# Nanobody swaps against 7,8-dihydroneopterin aldolase

The target is 7,8-dihydroneopterin aldolase from Verrucomicrobiota.

Target sequence: MDKLILREMHFSARHGVLPAEAENDQPFSATVELELSTARAGASDRIEDAIDYRKVQGVVRDVIGGSRKHLIETLAEQIAGRLLAAFPEVHAVVVEVVKPRPPVDFQFAGVSVKIRREQGGAAR

Starting nanobody, numbered sequentially rather than by an antibody scheme: QLQLVESGGGLVQAGGSMRLSCAASRNVDLDYVGWHRQAPGKQRELVAKIEDGRTDYADSVKGRFTISRDNTKNTVYLQMNSLKVEDTAVYYCAAIIKAPFNPYWGQGTQVTVSS

The two are predicted to dock like this:
Amino acid sequence: MDKLILREMHFSARHGVLPAEAENDQPFSATVELELSTARAGASDRIEDAIDYRKVQGVVRDVIGGSRKHLIETLAEQIAGRLLAAFPEVHAVVVEVVKPRPPVDFQFAGVSVKIRREQGGAAR
Amino acid sequence: QLQLVESGGGLVQAGGSMRLSCAASRNVDLDYVGWHRQAPGKQRELVAKIEDGRTDYADSVKGRFTISRDNTKNTVYLQMNSLKVEDTAVYYCAAIIKAPFNPYWGQGTQVTVSS
């Protein structure tokens, strides 16, 4: 299955369970993959036959910039659901949400969640 | 499973108004509600949504369409005013409940705008 991929979109937000996370911005990133055929867009070279990735970014921005969530798992679920709602032609989405520098005592390269969710039958 | 049933579609003359309804089969909190439409030979497109308490509209319908919901009736509405022939489409309701976060879709209701 072909994919449209938006790589490592960066945001600043206050998601997390810790009190300091509610009071201070921290970096987040998101990568999304939209599973759909890209063949028609590739043949026609017309934007009307493609998914506008600016609209994809808008969906992700609206979730991460929306109300505070405690868990990146919740952010990933909401991004996936909203992408499937916004683009019914998409068969599935893969969403990764990263907290590269959570305010914890140990050193690592951050934490992420990566999920895959499929479109419901009626939308197709 | 949540079921969504659209109603209120039909034939209307250009310049007219119509209200679509989308009834949910259970009394559940809806995190997201949206209306989409699909004209013949075109991809389904978002028309209006309520997300995180905010409304948003496609540019082609701003100022003419209004989305709303009545939580006491588990119903989402799309008020369509100043209808144009290009608004002719099958209109679908979509909703997301908290878990699973996948959207549920209705079967659609036809709106036909004649000149």
């Amino acid at each position: 299955m072909d994919k449209l991929i938006l790589r490592e979109m960066h945001f600043s937000a206050r998601h997390g369970v810790l009190p300091a996370e509610a009071e201070n911005d921290q970096p987040f990133s998101a990568t999304v993959e939209l599973e759909l055929s890209t063949a028609r867009a590739g043949a026609s070279d017309r934007i009307e036959d493609a998914i506008d990735y600016r609209k994809v970014q808008g969906v992700v921005r609206d979730v991460i910039g929306g109300s505070r969530k405690h868990l990146i798992e919740t952010l990933a679920e909401q991004i996936a659901g909203r992408l499937l709602a916004a683009f019914p032609e998409v068969h599935a989405v893969v969403v990764e949400v990263v907290k590269p520098r959570p305010p914890v005592d140990f050193q690592f390269a951050g934490v992420s969640v990566k999920i895959r969710r499929e479109q419901g039958g009626a939308a197709r | 499973q949540l079921q969504l049933v659209e109603s209120g579609g039909g034939l209307v003359q250009a310049g007219g108004s119509m209200r679509l309804s989308c009834a949910a089969s259970r009394n559940v909190d809806l995190d997201y509600v949206g209306w989409h439409r699909q004209a013949p030979g075109k991809q389904r497109e978002l028309v209006a949504k309520i997300e995180d308490g905010r409304t948003d509209y496609a540019d082609s319908v701003k100022g003419r369409f209004t989305i709303s919901r009545d939580n006491t009736k588990n119903t989402v509405y799309l008020q369509m005013n100043s209808l144009k022939v290009e608004d002719t489409a099958v209109y679908y309701c979509a909703a997301i409940i908290k878990a699973p976060f996948n959207p549920y879709w209705g079967q659609g209701t036809q709106v036909t705008v004649s000149s």

All structures and outcomes here are computed predictions, not measurements, and real binding may differ.

## Asp31 to Ser

Problem: The starting nanobody is the first template. Its Asp31, in CDR1, grazes the target's Gln78 and Arg82. What happens with Ser there?

Solution: Predicted binding is greatly reduced, and the template stays. The mutant cannot be placed reliably on the target. The negative charge near Arg82 may matter more than the light contact suggests.

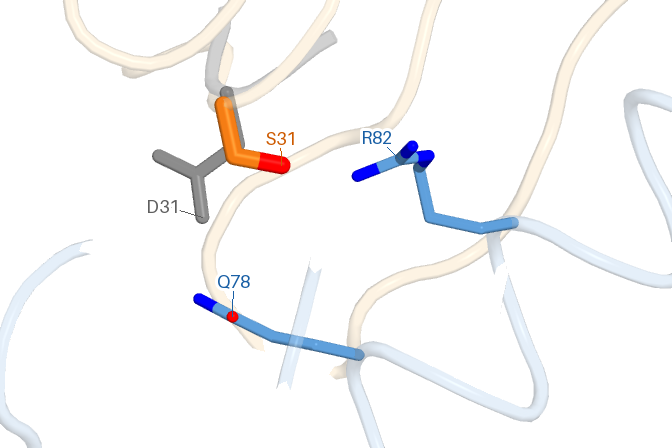
Asp31 to Ser, with the old side chain gray, the new one orange, and target Gln78 and Arg82 blue. These views use one predicted model apiece and draw its polar contacts as dashes; the description keeps to bonds found in a majority of the models.

## Asp31 to Glu and Tyr32 to Ile

Problem: In CDR1, Asp31 lies near target Gln78 and Arg82, while Tyr32 rests on Arg82 and Ala85. How do Glu31 and Ile32 fare together?

Solution: The pair reduces predicted binding and is dropped. No dependable complex emerges. The longer acid or the missing ring could be responsible, and this mutant cannot separate them.

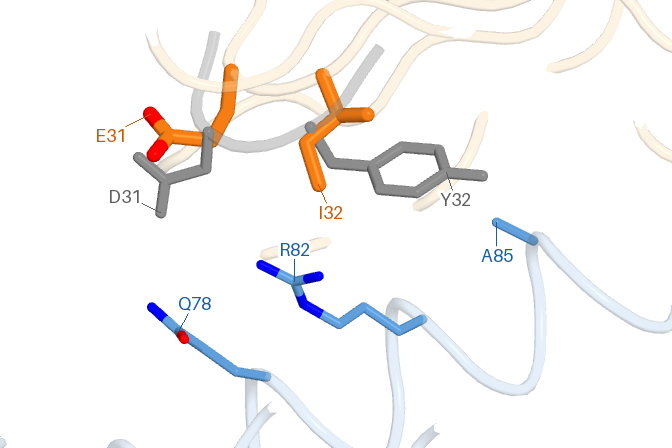
Asp31 to Glu and Tyr32 to Ile, with target Gln78, Arg82 and Ala85.

## Arg54 to Asn

Problem: Arg54, in CDR2, just reaches the target's Asp62. What does a shorter, neutral Asn do?

Solution: Predicted binding is essentially unchanged, so Arg54 stays. Asn54 finds no lasting partner, while the binder's Asp52 gains a salt bridge to target Arg82. Position 54 seems to contribute little here.

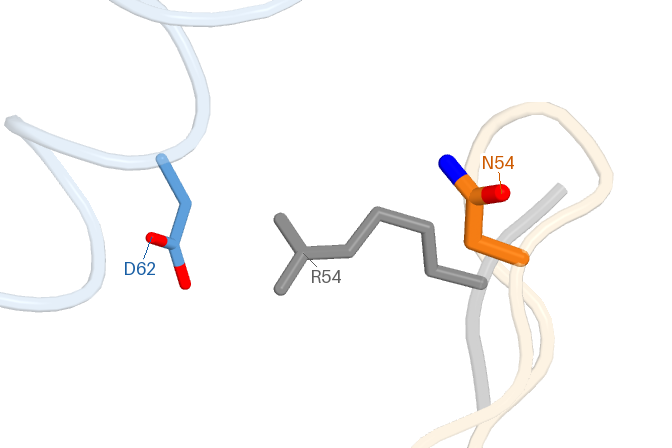
Arg54 to Asn, with target Asp62.

## Ile96 to Trp

Problem: Ile96, in CDR3, sits against target Gly81 and Arg82. What follows a swap to Trp?

Solution: The result is a large reduction in predicted binding, and Trp is discarded. The nanobody's placement becomes uncertain. Glycine lets a partner come close to the target helix, and a bulky indole probably obstructs that approach.

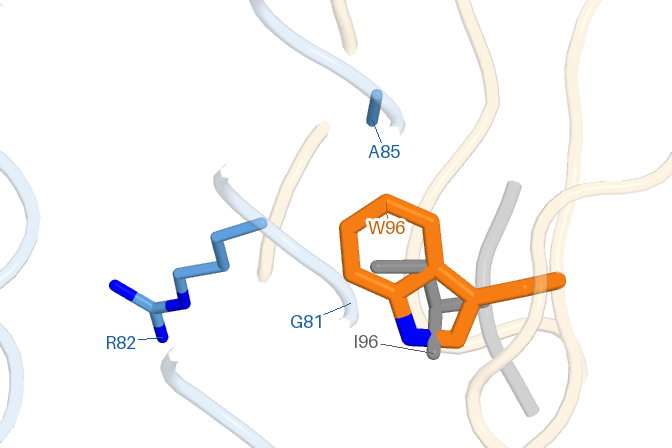
Ile96 to Trp, with target Gly81, Arg82 and Ala85.

## Ile96 to Val and Asn102 to Arg

Problem: In CDR3, Ile96 meets target Gly81 and Arg82, and Asn102 hydrogen-bonds to the backbone of target Glu118. What if they become Val and Arg?

Solution: Predicted binding is greatly improved, and this mutant becomes the template. Val96 touches only Gly81, while Arg102 lies near the like-charged target Arg117. Elsewhere, the binder's Tyr32 loses Arg82, but its Asp31 now salt-bridges that residue and both touches and hydrogen-bonds to target Gln78. The smaller Val may let CDR1 settle closer, though neither swap can be credited alone.

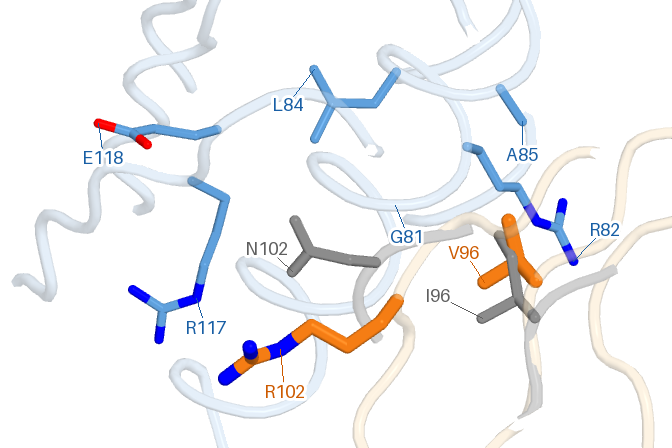
Ile96 to Val and Asn102 to Arg, with target Gly81, Arg82, Arg117 and Glu118.

## Arg54 to Lys

Problem: The template's Arg54 still only brushes target Asp62. How does Lys, also positive, compare?

Solution: It leaves predicted binding about the same and is not adopted. Lys54 holds no stable contact. In the framework, Arg44 gains a hydrogen bond to the backbone of target Ala122, and Trp105 reaches target Gly120, without evident benefit. Position 54 again looks tolerant.

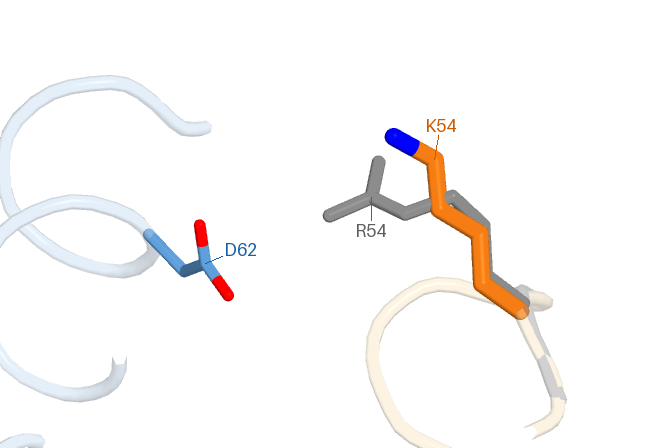
Arg54 to Lys, with target Asp62.

## Pro103 to Leu

Problem: Pro103, in CDR3, lies against target Leu84 and Ala85. What is the effect of Leu?

Solution: There is no real change in predicted binding, and Pro remains. Leu103 covers the same residues, and the binder's Trp105 gains contact with target Gly120. This nonpolar patch apparently accepts either aliphatic side chain.

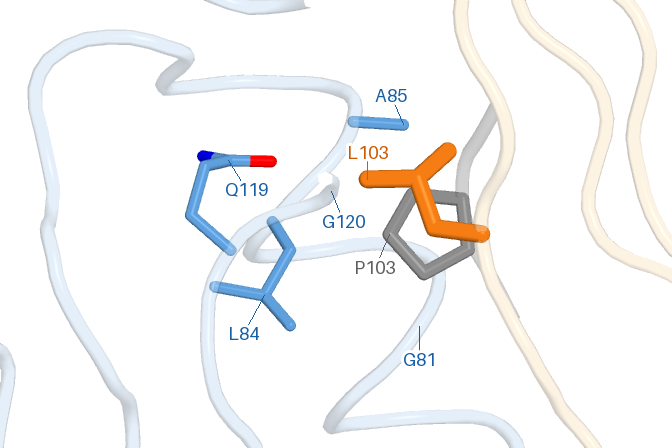
Pro103 to Leu, with target Leu84, Ala85 and Gly120.

## Pro100 to Arg and Pro103 to Phe

Problem: In CDR3, Pro100 skims target Glu77, and Pro103 covers Leu84 and Ala85. What comes of Arg100 with Phe103?

Solution: Predicted binding is sharply reduced, so neither is kept. The mutant has no trustworthy docked position. Replacing both prolines may loosen the loop, or Phe may be too large, but the cause is unresolved.

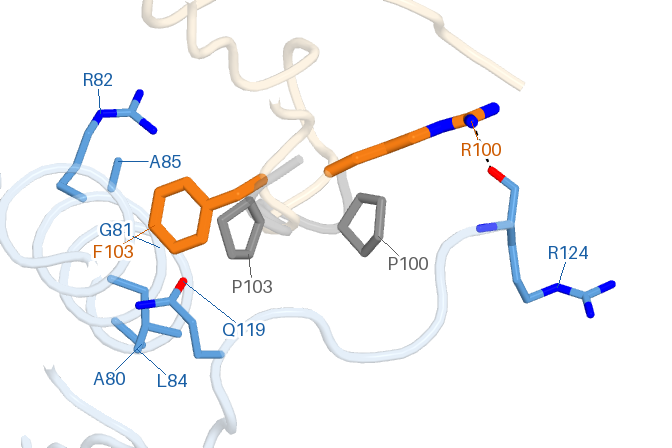
Pro100 to Arg and Pro103 to Phe, with target Gly81, Arg82, Leu84 and Ala85.

## Tyr32 to Trp

Problem: The template's Tyr32 now rests only on target Ala85. What does a larger aromatic ring do?

Solution: Trp improves predicted binding and joins the template. It spans Arg82 as well as Ala85. The broad indole probably covers more of the helix, including the hydrocarbon stem of the arginine.

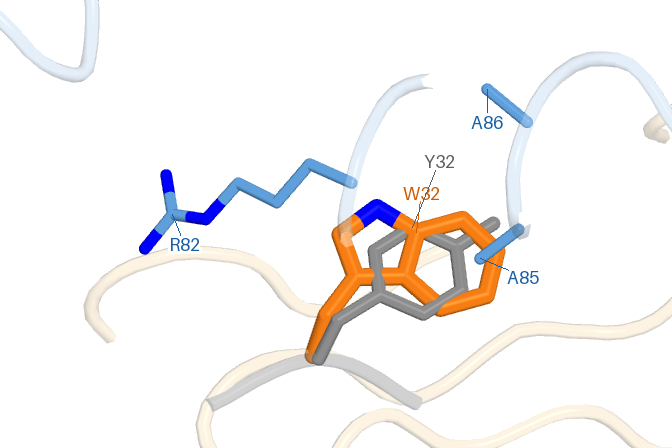
Tyr32 to Trp, with target Arg82, Ala85 and Ala86.

## Phe101 to Leu and Arg102 to Tyr

Problem: In CDR3, Phe101 lies across target Thr74, Glu77 and Gln78, while Arg102 now has no consistent partner. How does a mutant with Leu101 and Tyr102 fare?

Solution: Its predicted binding is reduced, and the template stands. Leu101 keeps Glu77 and Gln78 but misses Thr74. Tyr102 touches target Gly120 and hydrogen-bonds to the backbone of Gln119. The shorter reach of Leu is a plausible cause, though this pair alone cannot show it.

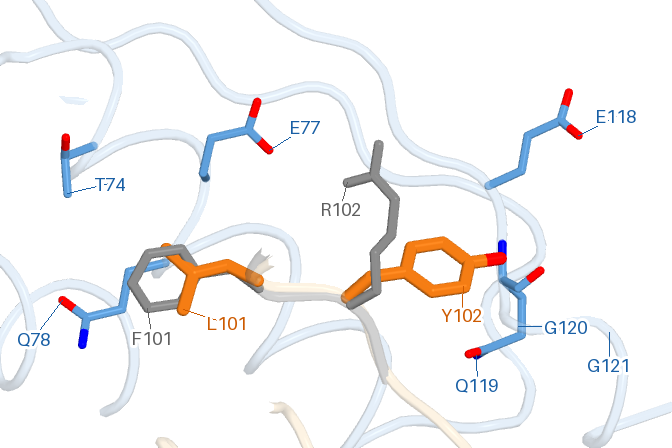
Phe101 to Leu and Arg102 to Tyr, with target Thr74, Glu77, Gln78, Gln119 and Gly120.

## Phe101 to Lys

Problem: The binder's Phe101 touches target Thr74, Gln78 and the acidic Glu77. What if it becomes Lys?

Solution: The swap reduces predicted binding and is set aside. Lys101 lies along Glu77 and Gln78, but forms no salt bridge and loses Thr74. A nearby opposite charge seems a poor substitute for the ring's packing.

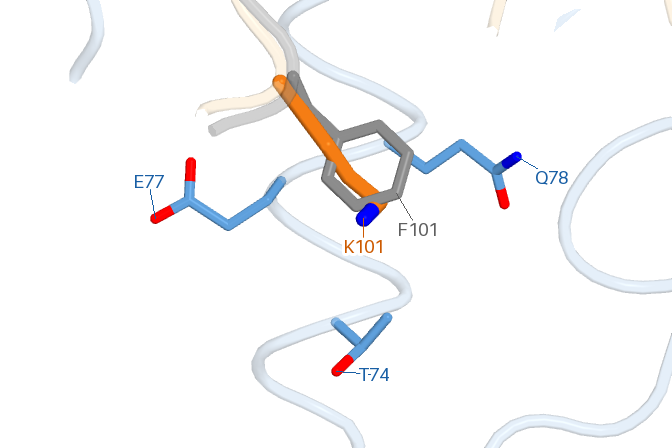
Phe101 to Lys, with target Thr74, Glu77 and Gln78.

## Phe101 to Gln

Problem: Target Thr74, Glu77 and Gln78, beneath the binder's Phe101, are all polar. How does Gln101 compare?

Solution: Predicted binding is reduced, so Phe stays. Gln101 meets Glu77 and Gln78 without hydrogen-bonding to them. Leu, Lys and Gln all lose Thr74, suggesting that a flat ring spans these helical turns better.

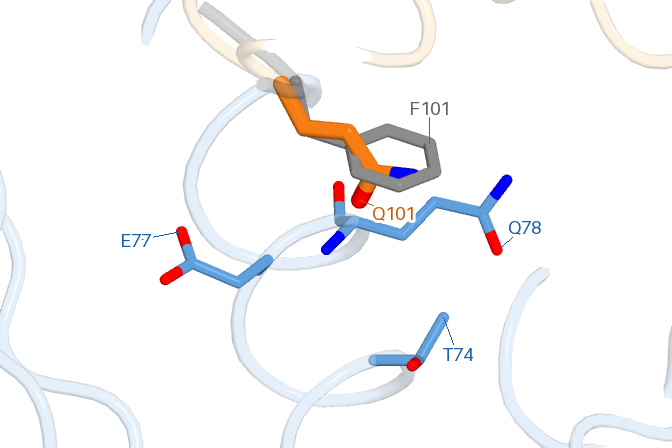
Phe101 to Gln, with target Thr74, Glu77 and Gln78.

## Asp31 to Ile

Problem: The template's Asp31 touches and hydrogen-bonds to target Gln78 and salt-bridges Arg82. What happens with nonpolar Ile?

Solution: A steep reduction in predicted binding rules it out. Ile31 still touches Gln78 but loses the polar bonds, and framework His36 parts from target Ala86. Together with the Ser mutant, this points to a need for the carboxylate.

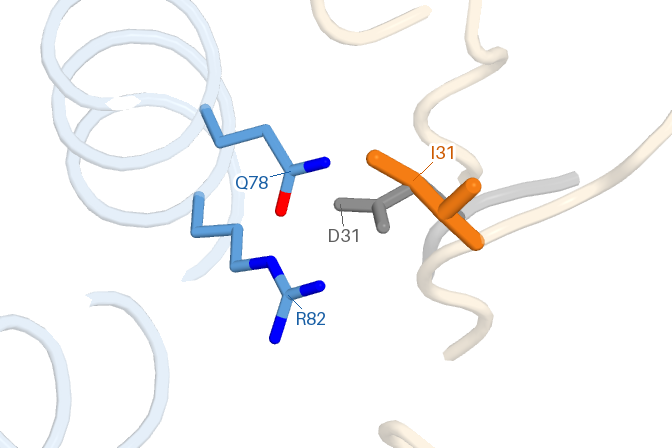
Asp31 to Ile, with target Gln78 and Arg82.

## Asp52 to Trp

Problem: In the template, Asp52 of CDR2 forms a salt bridge with target Arg82. What does Trp do in its place?

Solution: Predicted binding is reduced, and Asp is retained. Trp52 makes no persistent contact, so the mutant apparently gives up a charge pair for nothing in return.

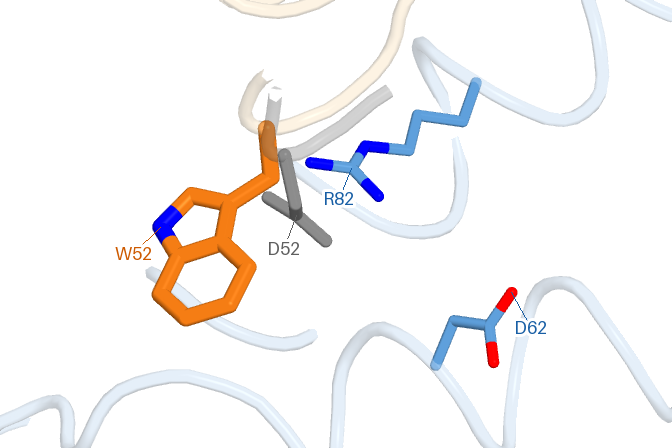
Asp52 to Trp, with target Asp62 and Arg82.

## Trp32 to Tyr and Pro103 to Ala

Problem: The binder's Trp32 covers target Arg82 and Ala85, and its Pro103 meets Leu84 and Ala85. What if they become Tyr and Ala?

Solution: Together they greatly reduce predicted binding, and neither carries forward. Both keep their partners, and the Ala103 backbone hydrogen-bonds to that of target Gly120 and Gly121. The binder's Gln43 also bonds to the backbone of target Glu48, and its Lys49 pairs with target Asp62.

However, the binder's His36 loses its hydrogen bond to Ala85 and its contact with target Pro88, while its Phe101 loses target Thr74. The nanobody may have shifted into a poorer fit. Undoing Trp32 probably explains part of the loss, but Ala103 is not tested alone.

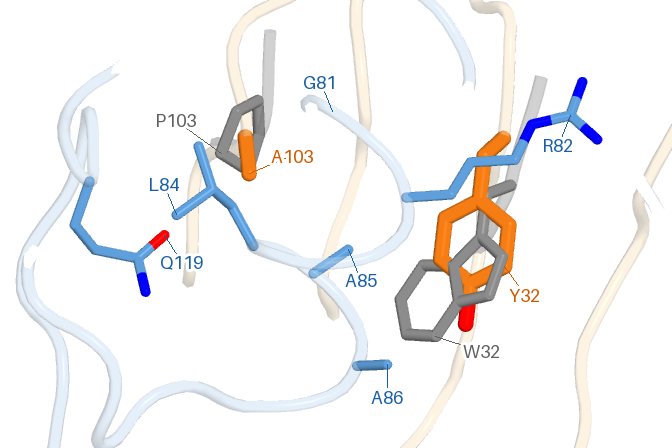
Trp32 to Tyr and Pro103 to Ala, with target Arg82, Leu84 and Ala85.

## Val96 to Glu

Problem: The binder's Val96 sits against target Gly81, next to Arg82. How does an acidic Glu fare there?

Solution: Predicted binding is strongly reduced, and Val stays. The mutant has no convincing bound arrangement. Glu probably forces extra length and a poorly solvated charge into a tight space.

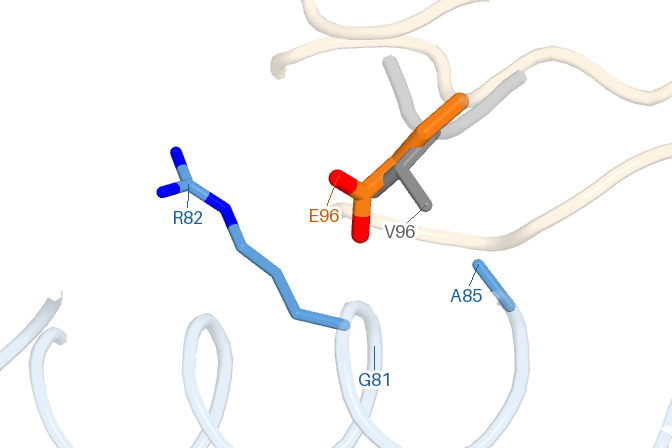
Val96 to Glu, with target Gly81, Arg82 and Ala85.

## Arg102 to Tyr

Problem: The template's Arg102 has no regular contact with the target. What does Tyr do by itself?

Solution: Predicted binding is effectively unchanged, and Arg remains. Tyr102 leans on target Gly120 to no apparent advantage. This suggests that Leu101 accounts for the loss when the two swaps are combined.

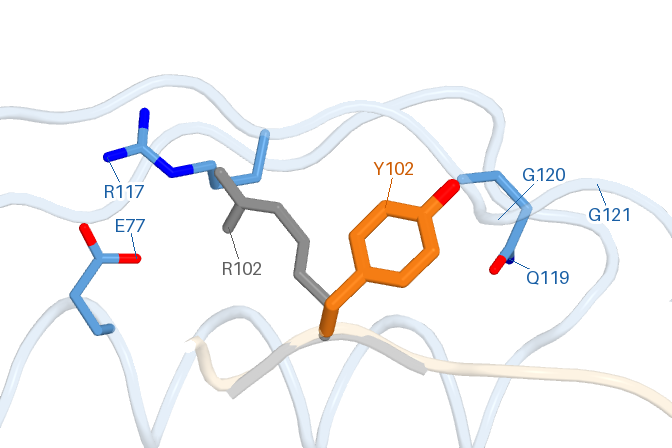
Arg102 to Tyr, with target Arg117, Gln119 and Gly120.

## Glu51 to Arg

Problem: Glu51, in CDR2, rests on and salt-bridges target Arg82, and lies near the like-charged target Asp62. What follows a charge reversal to Arg?

Solution: Predicted binding is improved, and Arg51 enters the template. It salt-bridges Asp62 while still lying against Arg82, although the binder's Asp52 now sits near Asp62. Turning repulsion into attraction probably pays because the binder's Asp31 and Asp52 already balance Arg82.

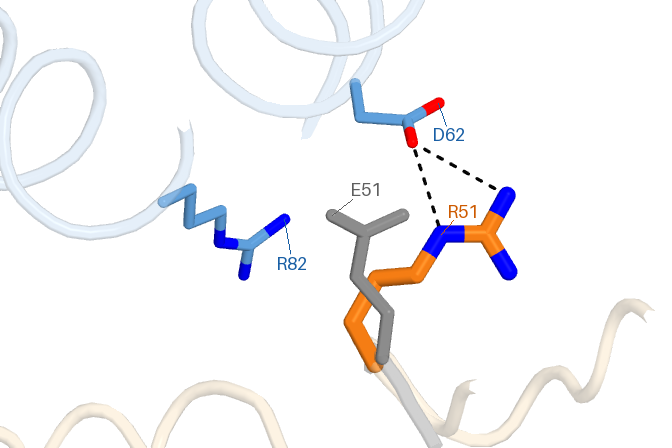
Glu51 to Arg, with target Asp62 and Arg82.

## The final design

The best design combines Tyr32 to Trp, Glu51 to Arg, Ile96 to Val and Asn102 to Arg. Its predicted binding is greatly improved over the start, and its interface is modelled with confidence.

Final sequence: QLQLVESGGGLVQAGGSMRLSCAASRNVDLDWVGWHRQAPGKQRELVAKIRDGRTDYADSVKGRFTISRDNTKNTVYLQMNSLKVEDTAVYYCAAVIKAPFRPYWGQGTQVTVSS

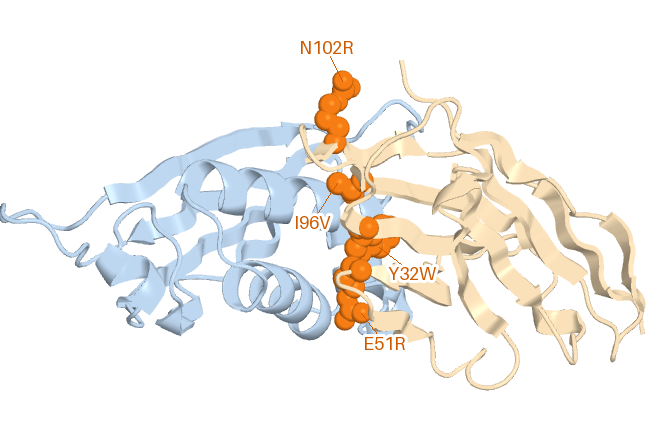
The whole final complex, with the target pale blue, the binder pale orange and side chains that differ from the start as orange spheres.

## What this target wants from a binder

The predictions favor a binder that covers the target's helical face from Thr74 to Ala86 and matches its charges. Acids at binder positions 31 and 52 pair with target Arg82, with Asp31 also bonding to Gln78. Arg at 51 answers target Asp62. The binder's Arg54 joins it in the final design, although that position tolerates swaps in earlier templates.

For packing, they favor Trp at 32 over target Arg82, Ala85 and Ala86, and Phe at 101 across Thr74, Glu77 and Gln78. A compact nonpolar residue at 96 suits target Gly81, and Pro or Leu at 103 suits Leu84 and Ala85. Position 102 accepts Arg or Tyr. Framework His36, Arg44 and Trp105 gather around target Pro88, but their preferences are untested.

The predictions argue against bulk or a negative charge at 96, removing the acids at 31 or 52, and trading the ring at 101 for a smaller or more flexible side chain.